# Nanobody variants against a DUF488 domain-containing protein

The target was a DUF488 domain-containing protein.

Target sequence: MDDAVRVRRVYDPPEEVDGTRVLVDRLWPRGISKERAAVDVWAKDVTPSKELRSWYHQDPEGRHDGFVDRYRTELGDPAHTRAVDELAGLLGAGGPVTLVTAVKDVADSHVPVLVDHLEHLARRR

Starting nanobody (numbered sequentially, not by an antibody scheme): QVQLQESGGGLVQPGGSLRLSCAASGFTISDEYMSWVRQAPGEGREWVSYISFYILLTIYARSVKGRFTIARDNVKNTLYLLMDSLKSDDTAVYYCARLAGPYPEWSNVDHWGQGTQVTVSS

Predicted structure:
């Protein structure tokens, strides 16, 4: 069975193959109820810090590479590691896992950084 | 000293319901990784359910998903397993377990309860 982490937008209809659906946004997505989103876990503490988000939003085009580096560092700090370790443990449990987000441009968001980090932790087990 | 004491087992007809309880002492269950494990006669141990404490992740064995619910009552320091739509295949001794890490691995279990018998029979 393929244990790769999937990523979908929270607004896309849930699918059986999603398995455990984990919301990786700081705020609850606008315009969707808990029932419709079918979110099993809201993992707020894996998201970029308020300070990092504020810094990034001052100049997104100029700060994207810096954001990636800073977020990668944050994922290893005490504020994030407990939530990150529990998600990595979920991946190790062998069921399918889908990260869901409201972000429009997932490829340029925090999500690829998080996915890469989780996959590294899962391989080191 | 850490203790886990299960209760709530018994004889029930197919389609029935039971609530298992695991009273914890010597530690705070809201701070620990907890699970339910079962062992049917002549079988190995089988993970039934697991709950984390930080992101509140729950995991269920495929055979019980949608029928069983794991929950904690932090005021009573008690873990529950709510079992609905019981089948004869659910007959087993059910154990409460505490894990030292965030993974449901046998080497992570650091404390076991004594177990409570669940028998599903007409």
């Amino acid at each position: 069975m393929d244990d790769a982490v999937r990523v979908r937008r929270v607004y896309d209809p849930p699918e059986e193959v999603d398995g455990t659906r984990v919301l990786v946004d700081r705020l609850w997505p606008r315009g969707i109820s808990k029932e419709r989103a079918a979110v099993d876990v809201w993992a707020k503490d894996v998201t970029p810090s308020k300070e990092l988000r504020s810094w990034y939003h001052q100049d997104p085009e100029g700060r994207h590479d810096g954001f990636v580096d800073r977020y990668r560092t944050e994922l290893g700090d005490p504020a994030h590691t407990r939530a990150v370790d529990e998600l990595a443990g979920l991946l190790g449990a062998g069921g399918p896992v889908t990260l869901v987000t409201a972000v429009k441009d997932v490829a340029d968001s925090h999500v690829p950084v998080l996915v890469d980090h989780l996959e590294h932790l899962a391989r080191r087990r | 000293q850490v203790q886990l004491q299960e209760s709530g087992g018994g004889l029930v007809q197919p389609g029935g319901s039971l609530r298992l309880s695991c009273a914890a002492s010597g530690f705070t269950i809201s701070d620990e990784y907890m699970s339910w494990v079962r062992q049917a006669p002549g079988e190995g141990r089988e993970w039934v359910s697991y709950i984390s404490f930080y992101i509140l992740l729950t995991i269920y064995a495929r055979s019980v998903k949608g029928r069983f619910t794991i929950a904690r009552d932090n005021v009573k320091n008690t873990l529950y397993l709510l079992m609905d739509s019981l089948k004869s295949d659910d007959t087993a001794v059910y154990y409460c377990a505490r894990l030292a890490g965030p993974y449901p691995e046998w080497s992570n279990v650091d404390h076991w309860g004594q177990g409570t018998q669940v028998t599903v029979s007409s």

All structures and binding outcomes here were computed, with no experimental measurements behind them.

## 1. I55R

Binder I55, in CDR2, lay against target V41, A83, E86 and L87, with a backbone hydrogen bond to E86. The I55R mutant's predicted engagement with the target faded sharply. It could not be placed reliably, probably because this largely nonpolar patch tolerated a charged side chain poorly.

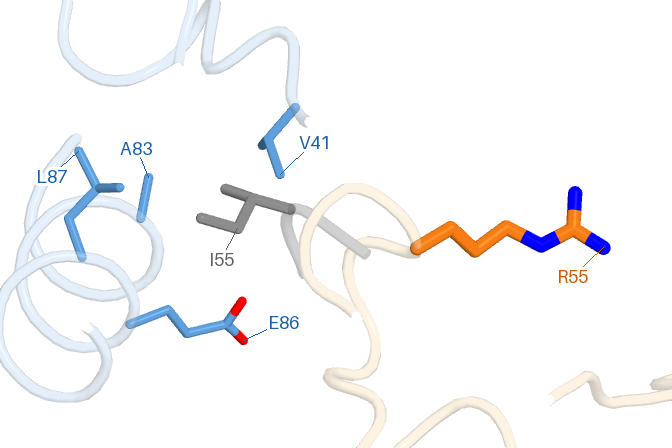
I55R laid onto the parent's pose, with the old side chain gray, the new one orange, and target V41, A83, E86 and L87 blue. The close-ups each come from a single predicted structure, whose polar contacts are dashed; the text follows the consensus of the predictions, so the two can differ.

## 2. I55M

Methionine replaced the same isoleucine beside target V41, A83 and L87. The mutation was predicted to stabilize binding, and this mutant became the parent. M55 kept those neighbors and the backbone bond, and traded its packing against target E86 for A43, while binder L57 picked up E86. A flexible, unbranched nonpolar chain may have followed the surface better.

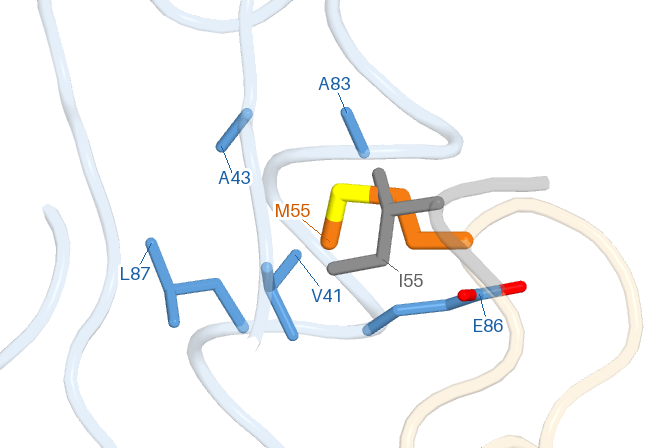
I55M with target V41, A43, A83, E86 and L87.

## 3. Y54V

Binder Y54, in CDR2, hydrogen-bonded to target D45, rested against D45, R82 and A83, and bonded to E86 through its backbone. With Y54V, predicted binding came out far weaker than for the parent. No dependable bound arrangement emerged, plausibly because valine lacked tyrosine's broad ring and hydroxyl.

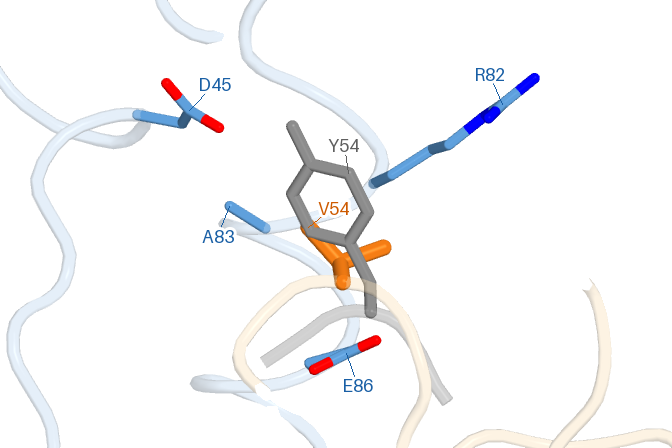
Y54V with target D45, R82, A83 and E86.

## 4. Y54I

Isoleucine replaced the same tyrosine, which spanned target D45, R82 and A83. Had Y54I been adopted, the expected hold on the target would have been much weaker. The mutant's placement was uncertain, suggesting that a little more aliphatic bulk than valine was still no substitute for tyrosine.

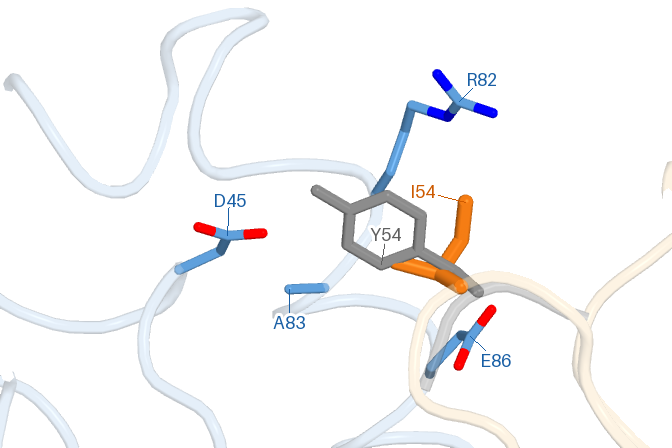
Y54I with target D45, R82, A83 and E86.

## 5. M55G

Glycine replaced binder M55, which touched target V41, A43, A83 and L87. The mutant's modelled engagement fell steeply. No convincing complex was found, probably because glycine left the nonpolar patch uncovered and loosened the loop.

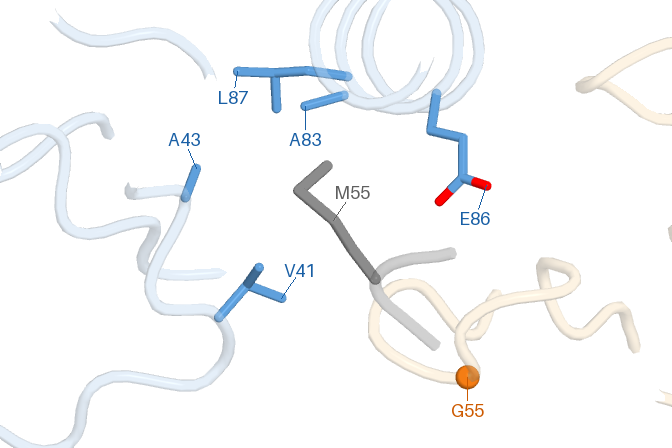
M55G laid onto the parent's pose, with target V41, A43, A83, E86 and L87.

## 6. P104I

Binder P104, in CDR3, sat against target A93. P104I was computed to be strongly stabilizing for binding and was carried forward. I104 only grazed A93, while the backbone of binder F53 gained a hydrogen bond to target E86. The local contacts did not explain so large a gain, though removing proline's constraint may have let the loops settle differently.

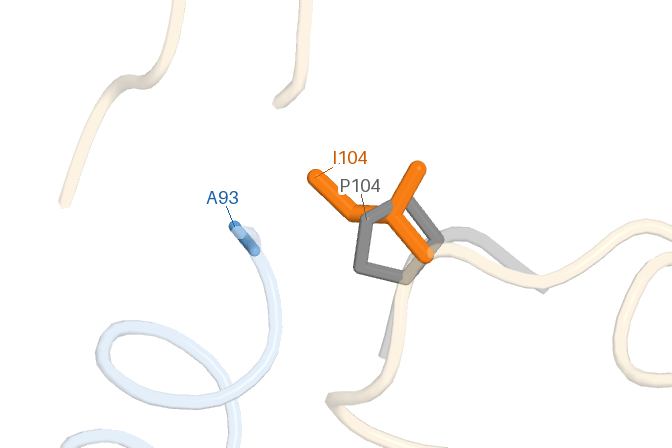
P104I with target A93.

## 7. Y54V

Y54V was repeated on the parent carrying I104, where Y54 still contacted target D45, R82 and A83. Predicted binding came out weaker than for that parent. This time the mutant could be placed: V54 touched target R82, A83 and E86 and kept its backbone bond, but no longer reached D45. That loss likely outweighed the E86 contacts gained by binder Y33, M55 and P102.

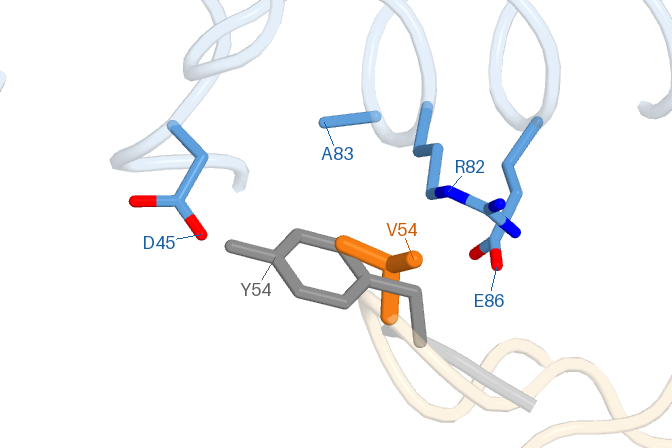
Y54V with target D45, R82, A83 and E86.

## 8. F53I

Binder F53, in CDR2, leaned on target R82 and bonded to E86 through its backbone. With F53I in place, the target was expected to be held more weakly. I53 kept the backbone bond but lost R82, although binder Y33 and P102 gained E86 contacts. A flat ring probably suited the arginine better than a branched chain did.

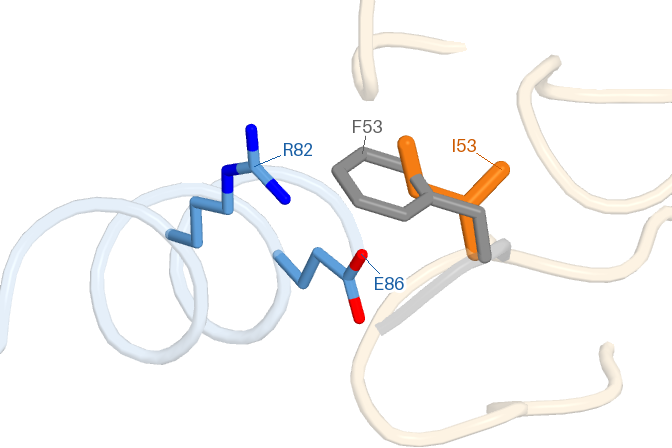
F53I with target R82 and E86.

## 9. E105D

Binder E105, in CDR3, formed a salt bridge with target R125. The E105D mutant's predicted engagement remained about steady, and the parent was retained. D105 preserved the bridge, and binder Y33 gained a hydrogen bond to target E86. The flexible arginine could apparently accommodate either length of acid.

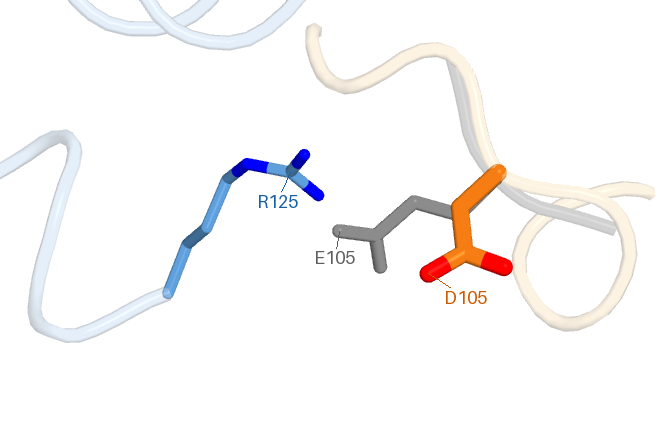
E105D with target R125.

## 10. Y103H

Binder Y103, in CDR3, covered target A88, G89 and R125. The computed verdict on Y103H was that it destabilized binding. H103 still met G89 and R125 but not A88, and binder F53 lost its backbone bond to target E86. The smaller, more polar ring likely covered this end of the helix less well.

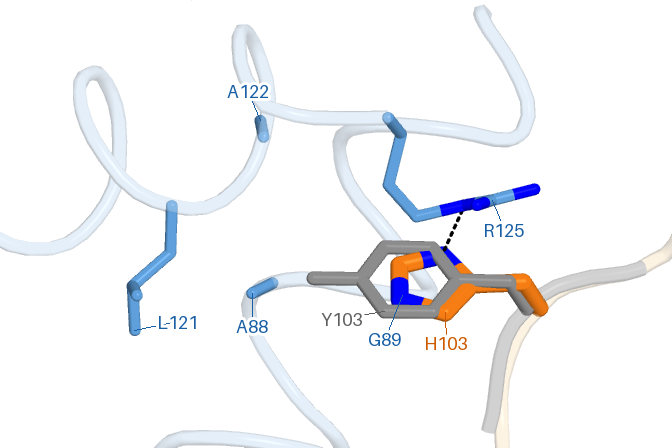
Y103H with target A88, G89, L121, A122 and R125.

## 11. M55G

M55G was repeated on the I104 parent, removing the side chain that met target V41, A43, A83 and L87. Modelled binding came out far weaker than for the parent. Again no reliable placement emerged, suggesting that the CDR3 mutation could not make up for an empty patch.

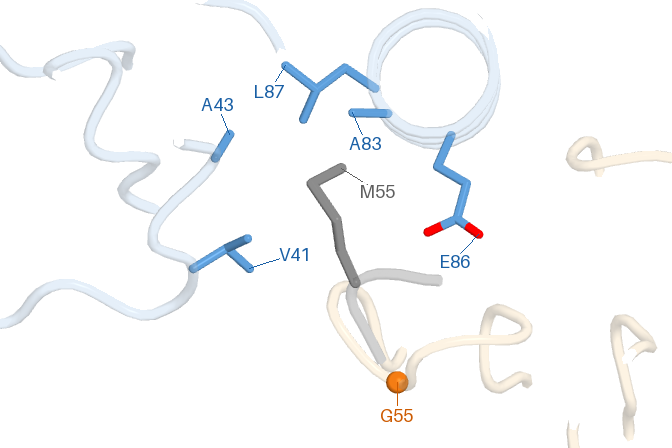
M55G overlaid on the parent's pose, with target V41, A43, A83, E86 and L87.

## 12. F53D

Aspartate replaced the binder F53 ring beside target R82. Had F53D been kept, the predicted grip on the target would have been far looser. D53 formed a salt bridge with R82 and retained the backbone bond, but brought negative charge close to target E86. Repulsion and the loss of the ring probably cost more than the bridge supplied.

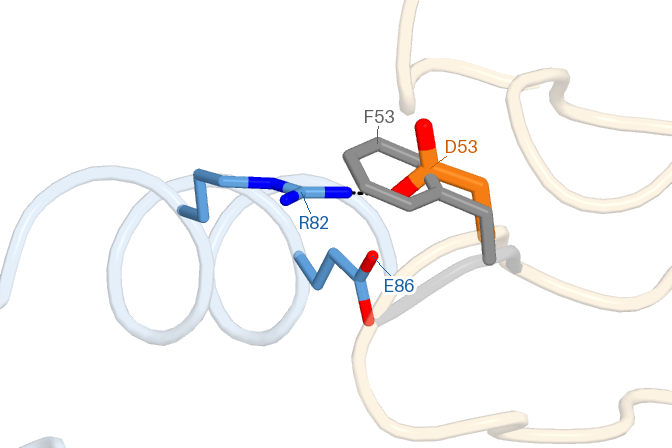
F53D with target R82 and E86.

## 13. M55W

Tryptophan replaced binder M55 among target V41, A43, A83 and L87. The mutant's predicted engagement dropped sharply. W55 kept all those contacts and added target E86. Binder Y54 and P102 also gained contacts, while L57 lost its contact with E86. The contacts alone did not explain the drop, but the rigid ring may have been too bulky to fit comfortably.

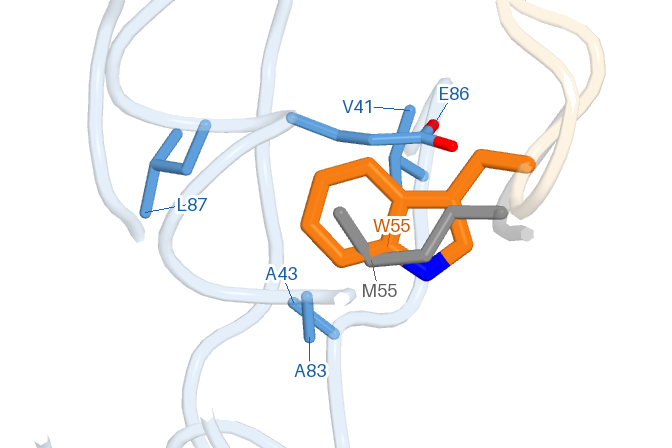
M55W with target V41, A43, A83, E86 and L87.

## 14. F53L

Leucine took the place of binder F53, which lay against target R82. The mutation was predicted to be strongly destabilizing for binding. L53 kept the backbone bond but lost R82, while binder Y33, M55 and P102 gained contacts with target E86. Hydrophobicity alone seemed insufficient, though the contacts did not show why leucine fared worse than isoleucine.

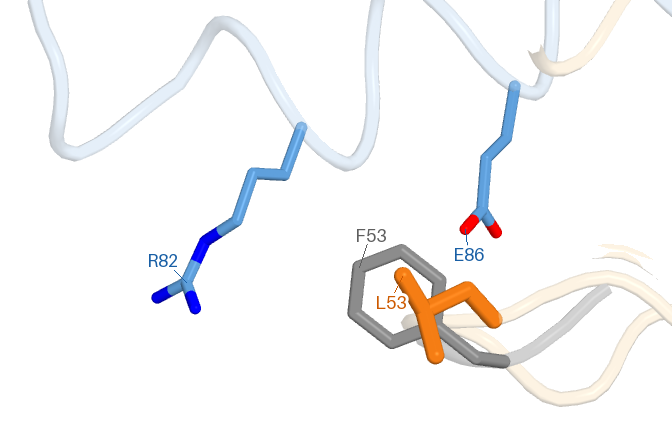
F53L with target R82 and E86.

## 15. F53M

Methionine replaced the same phenylalanine next to target R82. With F53M, computed binding came out weaker than for the parent. M53 retained both the R82 contact and the backbone bond to target E86. Merely reaching the arginine was apparently not enough, and the aromatic face may have added a cation–π interaction.

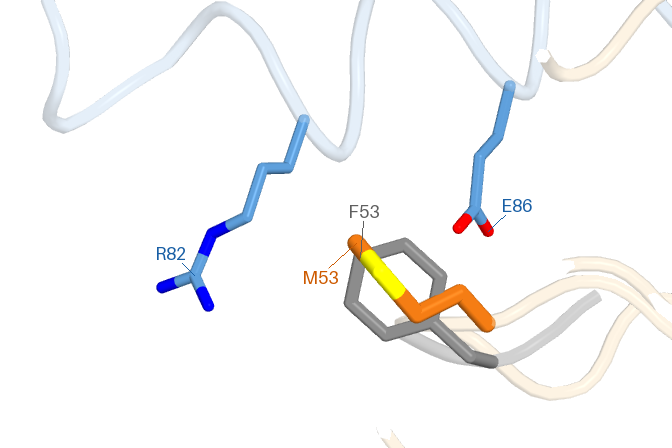
F53M with target R82 and E86.

## 16. M55H

Histidine replaced binder M55 over target V41, A43, A83 and L87. Had M55H been adopted, the target was expected to be held far more weakly. No trustworthy complex was obtained. A rigid, polar ring was probably a poor match for this aliphatic patch.

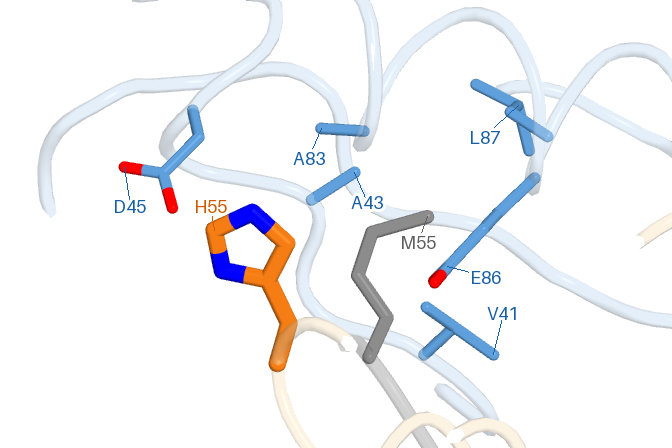
M55H laid onto the parent's pose, with target V41, A43, D45, A83, E86 and L87.

## 17. L57I

Binder L57, in CDR2, touched target V41, E86 and L90. The L57I mutant's predicted engagement intensified, and the mutation was kept. I57 had the same neighbors, and binder Y33 gained a hydrogen bond to target E86. That bond had also appeared in poorer mutants, so the contacts did not fully explain the gain. Branching nearer the backbone may have improved the fit.

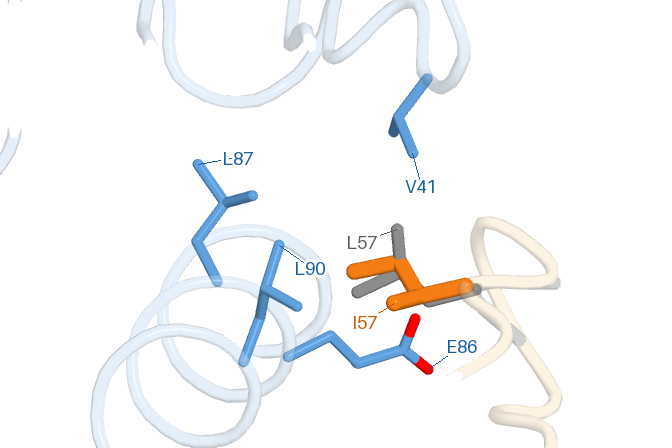
L57I with target V41, E86, L87 and L90.

## Final design

The best design carried I55M, P104I and L57I, and its predicted binding was far better than that of the starting nanobody.

Final sequence: QVQLQESGGGLVQPGGSLRLSCAASGFTISDEYMSWVRQAPGEGREWVSYISFYMLITIYARSVKGRFTIARDNVKNTLYLLMDSLKSDDTAVYYCARLAGPYIEWSNVDHWGQGTQVTVSS

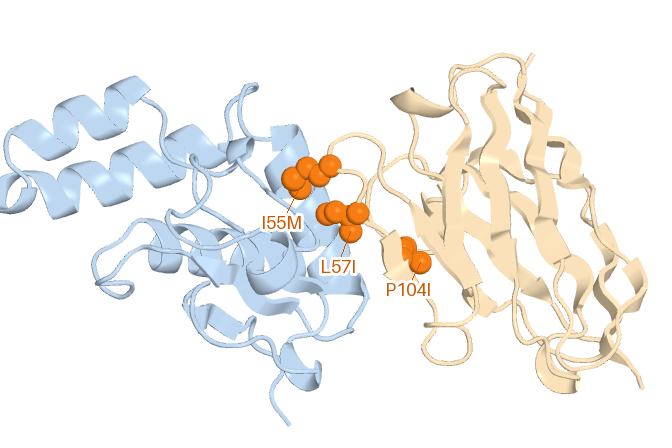
The final complex, with the target pale blue, the binder pale orange, and side chains that differ from the start as orange spheres.

## What the target wanted from a binder

The predictions favored an interface centered on target E86, which formed hydrogen bonds with binder Y33, S52 and the backbone of residues 53 to 55. In CDR2 they favored phenylalanine at 53 against target R82, tyrosine at 54 reaching target D45, and flexible, nonpolar methionine at 55 over target V41, A43 and A83. Isoleucine was preferred to leucine at 57, where it shared target L90 with binder I59.

In CDR3, binder P102 rested on target D85 and E86. The predictions favored tyrosine at 103 across target A88, G89 and R125, and isoleucine over proline at 104. Either acid served at 105, opposite target R125.

They disfavored arginine, histidine, tryptophan or glycine at binder position 55, histidine at 103, and the nonaromatic replacements tried at 53 and 54, including an acid near target E86. Extra contacts did not by themselves improve predicted binding.